Side-chain substitutions in a minibinder for a Phascolarctobacterium esterase

The target is an esterase from the bacterium Phascolarctobacterium, and the sequence used here may be a single domain of it. The binding site is built from loops and parts of nearby helices, and mixes aromatic, polar and charged side chains.

Target sequence: MQVNYQGNRDAKIVLLQIIGEHELPLLEEELSHIKAITQSTDFLFITVQVDSWNDDLSPWPATPIFGEAAFAGNAEKLLTRIKHEVIAPLLRVSPDKRIFVGGYSLAGLFVLWAAYQTNLFEGIAAVSPSVWFPKFVDFVHNNKILTNRVYLSLGDKEAKTRNQILAQVENDIRDVYRTLEDYRLSCILVWNQGNHFKEPALRMAKGFAWLMNNEKIHS

Starting minibinder, 66 residues: LAEQVEPLDFEELFKFLTRVFSAAERGEVSPAELREVVRAMEEFHPDFADWYGLGDTSDLDELERQ

Modelled complex:
Amino acid sequence: MQVNYQGNRDAKIVLLQIIGEHELPLLEEELSHIKAITQSTDFLFITVQVDSWNDDLSPWPATPIFGEAAFAGNAEKLLTRIKHEVIAPLLRVSPDKRIFVGGYSLAGLFVLWAAYQTNLFEGIAAVSPSVWFPKFVDFVHNNKILTNRVYLSLGDKEAKTRNQILAQVENDIRDVYRTLEDYRLSCILVWNQGNHFKEPALRMAKGFAWLMNNEKIHS
Amino acid sequence: LAEQVEPLDFEELFKFLTRVFSAAERGEVSPAELREVVRAMEEFHPDFADWYGLGDTSDLDELERQ
């Protein structure tokens, strides 16, 4: 796990993003979008780069889905490290920090799962989250989320696959949204134009901007 | 770019496509080059292409017309 800090270390707002190596080239554009949408630079931006994408971000072990490597289910270990090595030190120095966590794809799944494990997050952004992950929707039905602000988004072409086994991701994210909508929390489902790979920096930025939710954010 | 697609495994494809689509958004990969990548994906990795929505080229068609 590699951790990077940038922006205003004294800011009350903390944006923590779980990333893979492949997302490093996107971060400058993402930050530019956040600043443009919110008209603010008053946040601390933290990236947590995982060592093993499938293994570190999966909530529990699972077998591969066609051509994909297996999942080791090490997410609890990663979350424990994030809580102890990143979040706890921040809160010891400044206990009034407001912690928002985000991630894209499998990192979006991790962030959504983590919102059921800890109450340290004021809000999360799960962007194009891998909610098709085996047993994940059942987990959502049987557990109560501990986070009060939840941003969900998906590309509209991700839901329109010709393979009926794979077409479930739209049904899965709608099911997650409906389950969360029944609670007294702030939850939104946003449809982005395009496939899974389109504009990931902008899509992440929209999620974080919504979480920062002040009356000056493009309303 | 398209010639790199056939030997890639799932994780390599995911990383490759993230980089290629981002480069296209920055103007560093042409719409024609991106279309060739998508065509190669449909030829050599059809289940992956379908899973992530690569089969709809309407955005590329509009961009080329403009």
């Amino acid at each position: 796990m590699q951790v990077n800090y940038q922006g205003n270390r004294d800011a009350k707002i903390v944006l923590l993003q779980i990333i893979g190596e492949h997302e490093l080239p996107l971060l400058e554009e993402e930050l530019s979008h956040i600043k443009a949408i919110t008209q603010s630079t008053d946040f601390l931006f933290i990236t947590v780069q995982v060592d093993s994408w499938n293994d570190d971000l999966s909530p529990w072990p699972a077998t591969p889905i066609f051509g994909e490597a297996a999942f080791a289910g090490n997410a609890e270990k990663l979350l424990t490290r994030i809580k102890h090595e990143v979040i706890a030190p921040l809160l010891r120095v400044s206990p009034d920090k407001r912690i928002f966590v985000g991630g894209y794809s499998l990192a979006g799944l991790f962030v959504l799962w983590a919102a059921y494990q800890t109450n340290l997050f004021e809000g999360i952004a799960a962007v194009s989250p891998s909610v098709w992950f085996p047993k994940f929707v059942d987990f959502v039905h049987n557990n109560k989320i501990l986070t009060n602000r939840v941003y969900l988004s998906l590309g509209d072409k991700e839901a329109k696959t010709r393979n009926q086994i794979l077409a479930q991701v739209e049904n899965d994210i709608r099911d997650v949204y409906r389950t969360l909508e029944d609670y007294r929390l702030s939850c939104i489902l946003v449809w982005n134009q395009g496939n899974h790979f389109k504009e990931p920096a902008l899509r992440m930025a929209k999620g974080f901007a919504w979480l920062m939710n002040n009356e000056k954010i493009h309303s | 770019l398209a010639e790199q697609v056939e030997p890639l495994d799932f994780e390599e494809l995911f990383k490759f496509l993230t980089r290629v689509f981002s480069a296209a958004e920055r103007g560093e990969v042409s719409p024609a080059e991106l279309r060739e990548v998508v065509r190669a994906m449909e030829e050599f990795h059809p289940d992956f292409a379908d899973w992530y929505g690569l089969g709809d080229t309407s955005d590329l068609d509009e961009l080329e017309r403009q």

All structures here are computed, and every effect on binding is an estimate that has not been tested in the lab. Each candidate is made from the best design so far and compared with it. Substitutions are always in the binder, and target residues are marked as such.

With Phe21Arg + Glu25Tyr, is predicted binding to the target tightened or loosened?

Result: Loosened, by the look of it. In the binder's first helix, Phe21 rests against target Phe197, while Glu25 hydrogen-bonds to the backbone of target Glu199 but lies near the like charge of target Glu29. The candidate cannot be placed reliably, so any relief of that repulsion seems outweighed by what is lost.

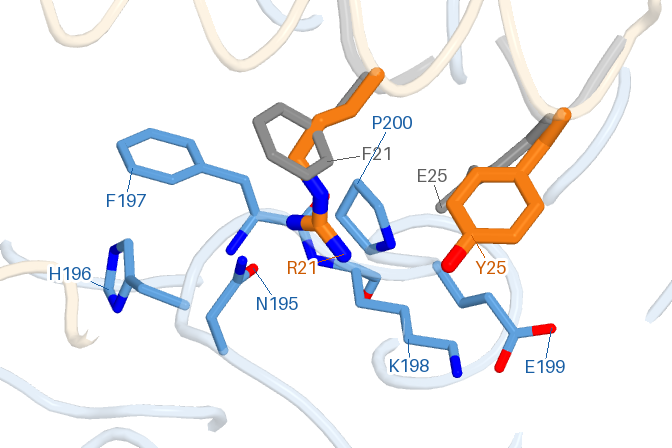
Phe21Arg + Glu25Tyr laid onto the earlier design's pose near target Phe197 and Glu199, with old side chains gray, new ones orange and target residues blue. These views use one predicted model apiece and draw its polar contacts as dashes; the text follows the consensus of the predictions, so the two can differ.

Does Glu36Ala reduce the binder's predicted affinity?

Result: No, it seems steady. This second-helix position makes no lasting contact with the target as either residue, and the starting design stays.

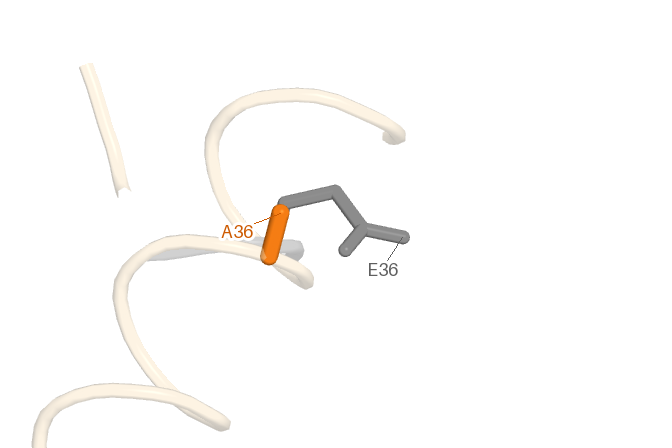
Glu36Ala, with no target residue close enough to draw.

Is Phe10Tyr + Leu17Lys predicted to be the better binder?

Result: No, predicted far worse. Phe10 lies against target Glu68 and Leu17 against target Phe197, and without them no convincing pose emerges. Putting a charge where leucine covers an aromatic ring is a plausible cause, though the tyrosine may contribute.

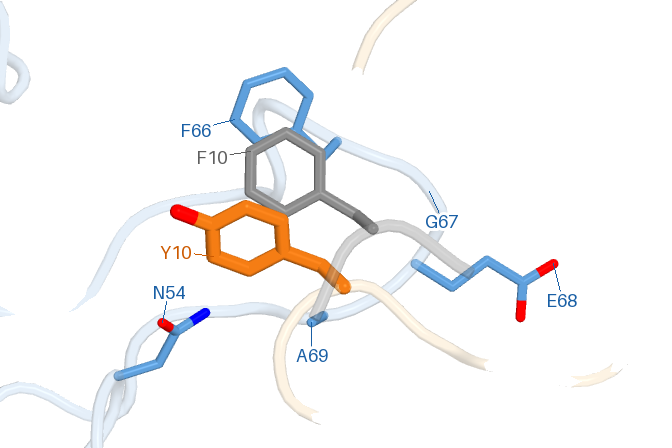
Phe10Tyr near target Phe66, Glu68 and Ala69.

How does Phe48Leu affect the modeled bound state?

Result: It is stabilised in the model. This third-helix residue switches from target Phe197 to target Phe66, and binder Phe10 and Glu11 gain contact with target Trp132 and Asn54, respectively. The smaller side chain may let the binder settle differently. Leu48 is carried forward.

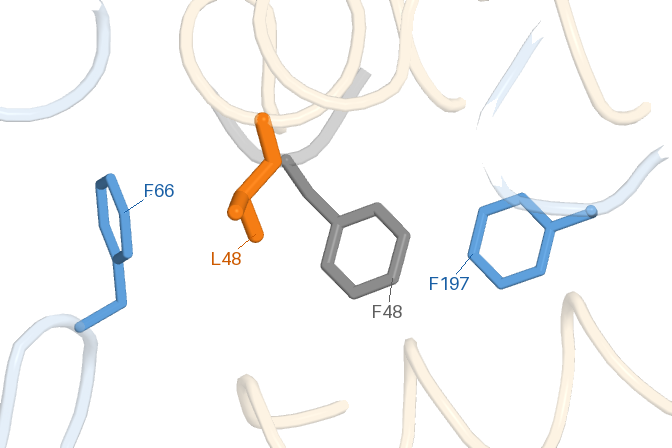
Phe48Leu with target Phe66 and Phe197.

What is the predicted consequence of Arg19Pro + Asp59Leu for target engagement?

Result: Probably much weaker engagement. Arg19 forms a salt bridge with target Glu21, while Asp59 pairs with target Lys198 and hydrogen-bonds to target Gln193. The candidate removes both charges and puts proline, a helix breaker, in the first helix. Either change could explain why it has no dependable pose.

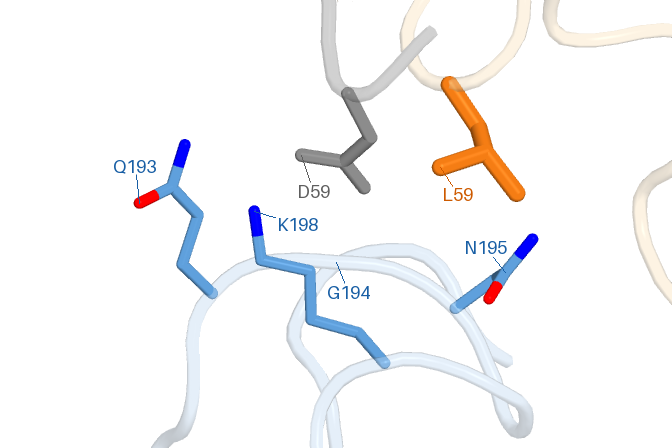
Asp59Leu near target Gln193 and Lys198.

How does Asp9Val stack up against the best design so far on predicted binding?

Result: Far behind it. This loop aspartate only grazes target Ala69, and valine makes no steady contact. Its neighbors Phe10 and Glu11 lose their packing on target Trp132, Trp53 and Asn54, but other contacts form, and the size of the drop is not well explained.

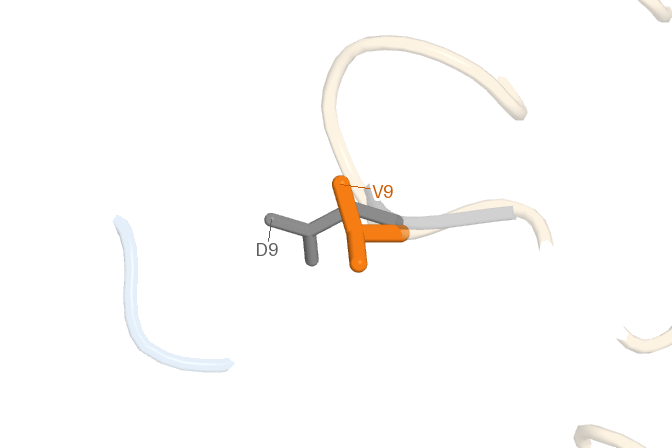
Asp9Val, with the old binder laid onto the new pose and no target residue close enough to draw.

With Phe21Trp, is modeled binding tightened or loosened?

Result: Tightened considerably, by the look of the model. Tryptophan keeps the contact with target Phe197 and extends to target Asn195, suggesting that the larger ring covers this loop better. Binder Ser58 and Asp59 also gain polar contacts with target Lys157. Trp21 is carried forward.

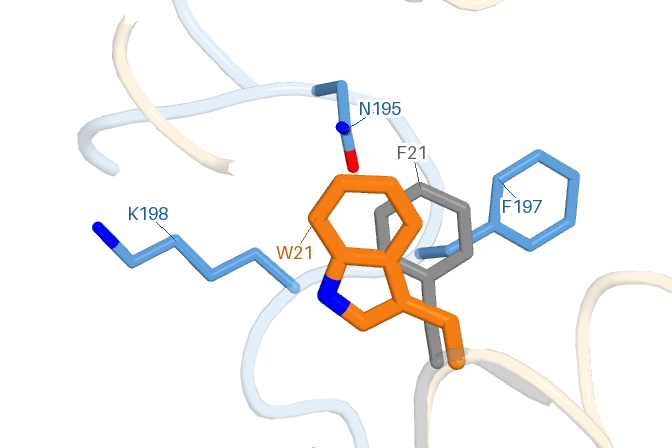
Phe21Trp with target Asn195, Phe197 and Lys198.

Does Leu48Phe + Trp51Phe reduce computed affinity?

Result: No, computed affinity seems to increase. The restored Phe48 has no steady contact. At position 51, phenylalanine keeps target Phe66 and Leu166, gives up target Trp132, Ala159 and Val169, and adds target Asn163. A smaller ring may fit more comfortably, although the two effects cannot be separated. Both substitutions are kept.

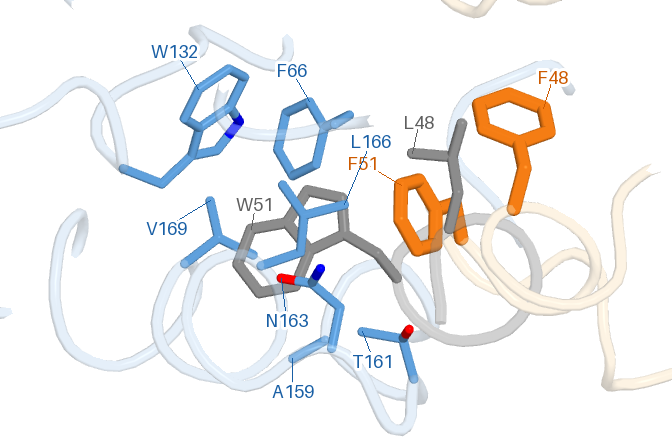
Leu48Phe + Trp51Phe near target Phe66, Trp132, Asn163 and Leu166.

Is Phe14Ser + Trp21Asn predicted to be the better binder?

Result: No, predicted far worse. Phe14 nestles among target His22, Trp53, Ser105, His196 and Phe197, whereas serine merely brushes the last of these. Asn21 hydrogen-bonds to the backbone of target Phe197, but that apparently cannot make up for losing two large aromatic surfaces.

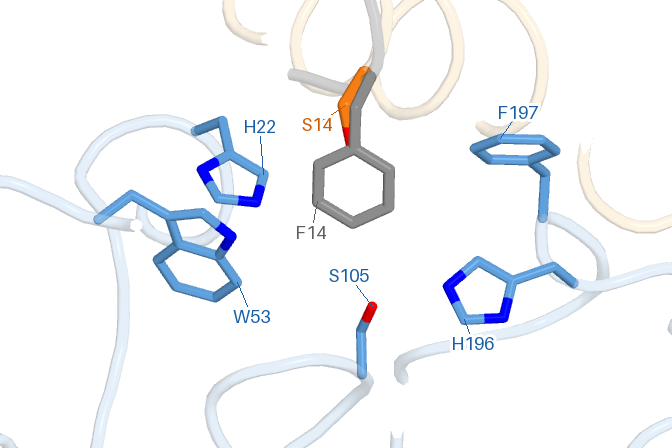
Phe14Ser among target His22, Trp53, Ser105, His196 and Phe197.

How would you characterise the impact of Phe10Leu + Glu25Gln on the bound state?

Result: It is predicted to be destabilised. Leu10 still touches target Phe66, and Gln25 keeps the glutamate's contacts with target Lys198 and Glu199. The contacts do not explain the loss, though the smaller side chain or the missing charge could matter.

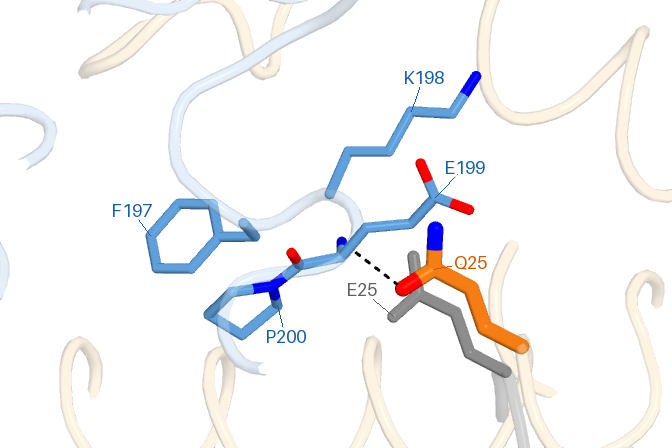
Glu25Gln beside target Lys198 and Glu199.

What should Glu42Ile + Phe51Val do to target engagement?

Result: Stronger engagement is predicted. Position 42, in the second helix, has no steady contact before or after. Val51 reaches the same target residues as phenylalanine, Phe66, Asn163 and Leu166, so a ring seems unnecessary there. Neither substitution can take sole credit, and both are carried forward.

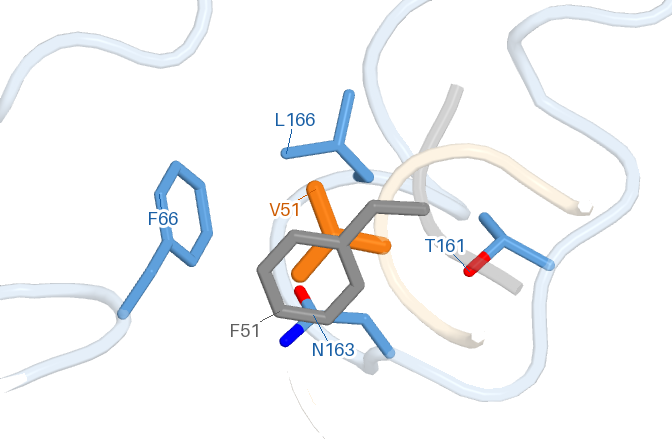
Phe51Val with target Phe66, Thr161, Asn163 and Leu166.

How does Glu62Asp compare with the best design so far on predicted binding?

Result: Roughly level. The shorter side chain loses the salt bridge to target Lys198, which therefore looks dispensable, perhaps because binder Asp59 pairs with the same lysine. Glu62 stays.

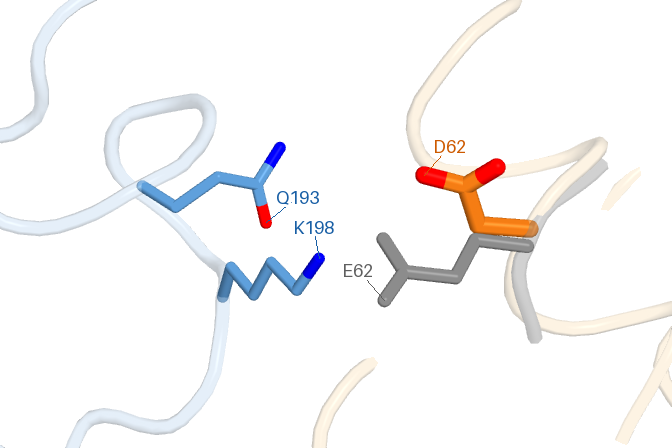
Glu62Asp near target Gln193 and Lys198.

With Leu17Trp, is binding expected to tighten or loosen?

Result: It is expected to loosen. Tryptophan still meets target Phe197, but binder Phe14 loses target His22 and binder Trp21 loses target Asn195. The extra bulk may push these neighbors on the helix out of place.

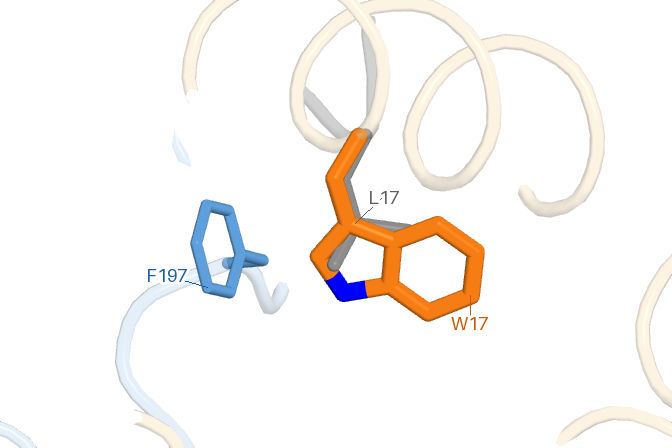
Leu17Trp with target Phe197.

Does Leu17Ile + Arg19His reduce predicted affinity?

Result: Yes, it seems to decrease. Isoleucine keeps the contact with target Phe197, while histidine gives up arginine's packing on target His22 and only skims target Pro25. The shorter reach at 19 or the different branching at 17 could be responsible.

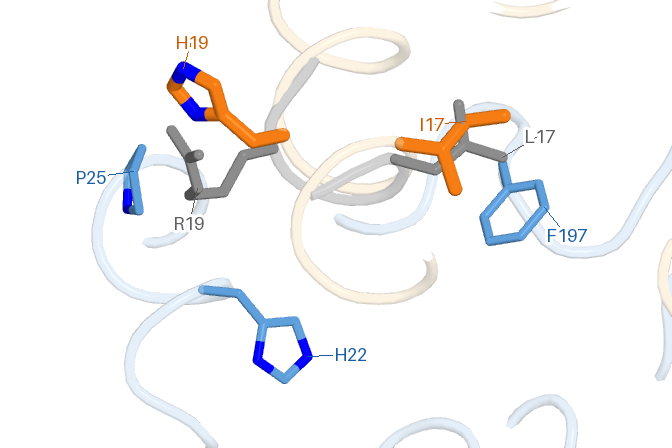
Leu17Ile + Arg19His with target His22, Pro25 and Phe197.

Is Phe14Tyr predicted to be the better binder?

Result: No, predicted comparable. The ring stays in its aromatic surroundings, and tyrosine adds hydrogen bonds to target Ser105 and His196. These may only repay the cost of taking a hydroxyl out of water. Phe14 stays.

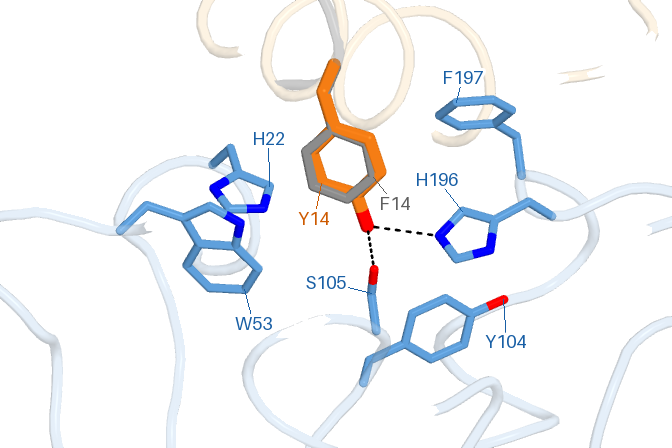
Phe14Tyr among target His22, Trp53, Ser105, His196 and Phe197.

What impact does Phe14Leu + Asp50Met have on the modeled bound state?

Result: It is destabilised in the model. Leu14 retains target Trp53 and Phe197 but loses target His22 and Ser105, suggesting an underfilled pocket. Met50 lies against target Thr161 and Arg162 without the backbone hydrogen bond that Asp50 makes to the threonine. Either loss may count.

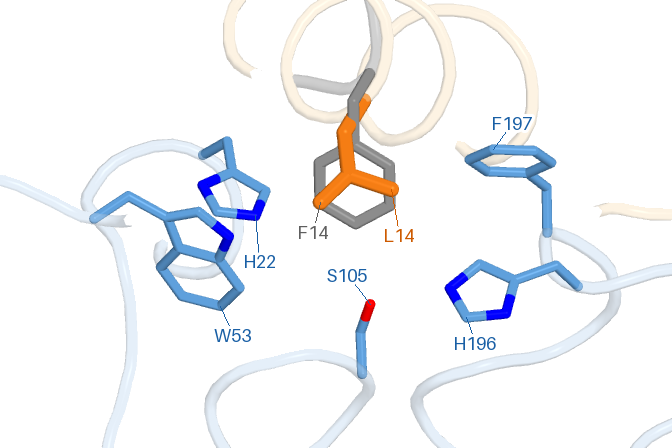
Phe14Leu with target His22, Trp53, Ser105 and Phe197.

What consequence is predicted for target engagement with Leu17Pro + Asp59Glu?

Result: Probably much weaker engagement. The model finds no trustworthy placement. Proline likely distorts the helix where Leu17 meets target Phe197, and the longer glutamate may fit poorly into Asp59's network with target Lys157, Gln193, Asn195 and Lys198.

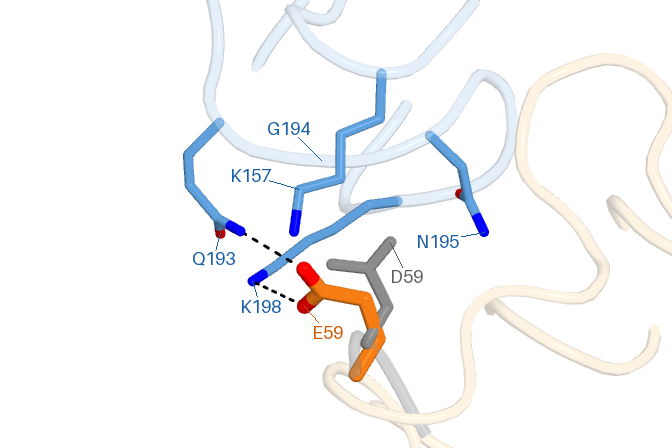
Asp59Glu near target Lys157, Gln193, Asn195 and Lys198.

How does Tyr52Arg stack up against the best design so far on computed binding?

Result: Far behind it. Tyr52, in the third helix, lies against target His196 and Phe197, and arginine keeps only the latter. Binder Asp59 also loses its bonds to target Gln193 and Lys198. A flexible cation seems a poor replacement for a ring on this aromatic patch.

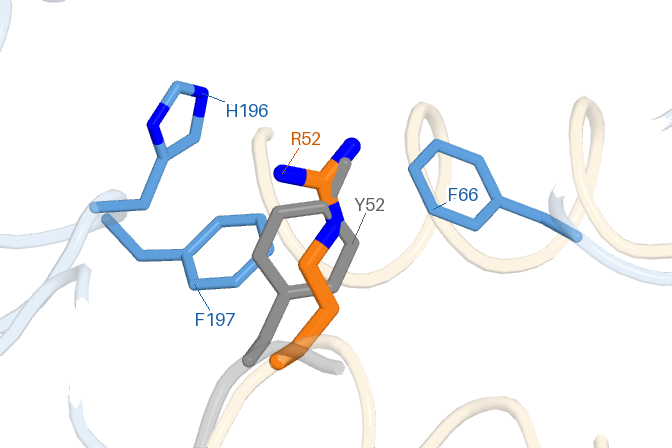
Tyr52Arg with target Phe66, His196 and Phe197.

The best design overall is the candidate that introduces Glu42Ile + Phe51Val. It differs from the start by Phe21Trp + Glu42Ile + Trp51Val, is predicted to bind far better, and has a confidently modeled interface.

Final sequence: LAEQVEPLDFEELFKFLTRVWSAAERGEVSPAELREVVRAMIEFHPDFADVYGLGDTSDLDELERQ

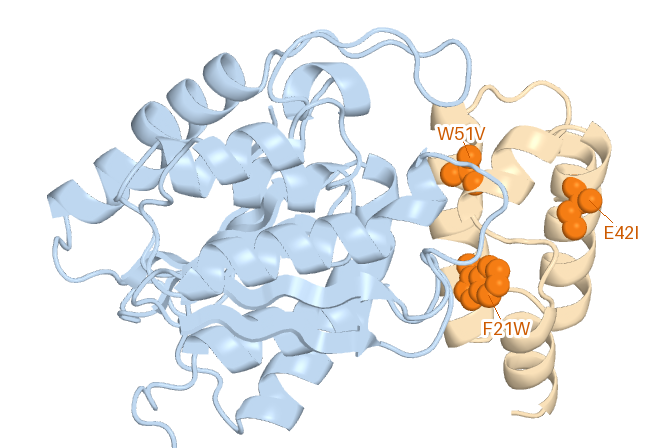
The whole final complex, with the target pale blue, the binder pale orange and side chains that differ from the start as orange spheres.

The predictions favor a binder that surrounds target Phe197 with nonpolar and aromatic side chains: phenylalanine or tyrosine at 14, leucine at 17, tryptophan at 21 and tyrosine at 52. At 51, a side chain as small as valine appears sufficient against target Phe66 and Leu166. Around this core, the favored design keeps Phe10, Arg19, Glu25 and Asp50, along with Asp59 facing target Lys157 and Lys198, although these are only tested in paired substitutions. Positions 36 and 62 tolerate the changes tried.

The predictions argue against extra bulk at 17, arginine at 52 and valine in place of Asp9. Candidates with proline in the first helix, a positive charge at 17 or 21, or a smaller side chain at 14 also fare poorly. In these models, a good fit to the target's aromatic patch seems to matter more than an added hydrogen bond.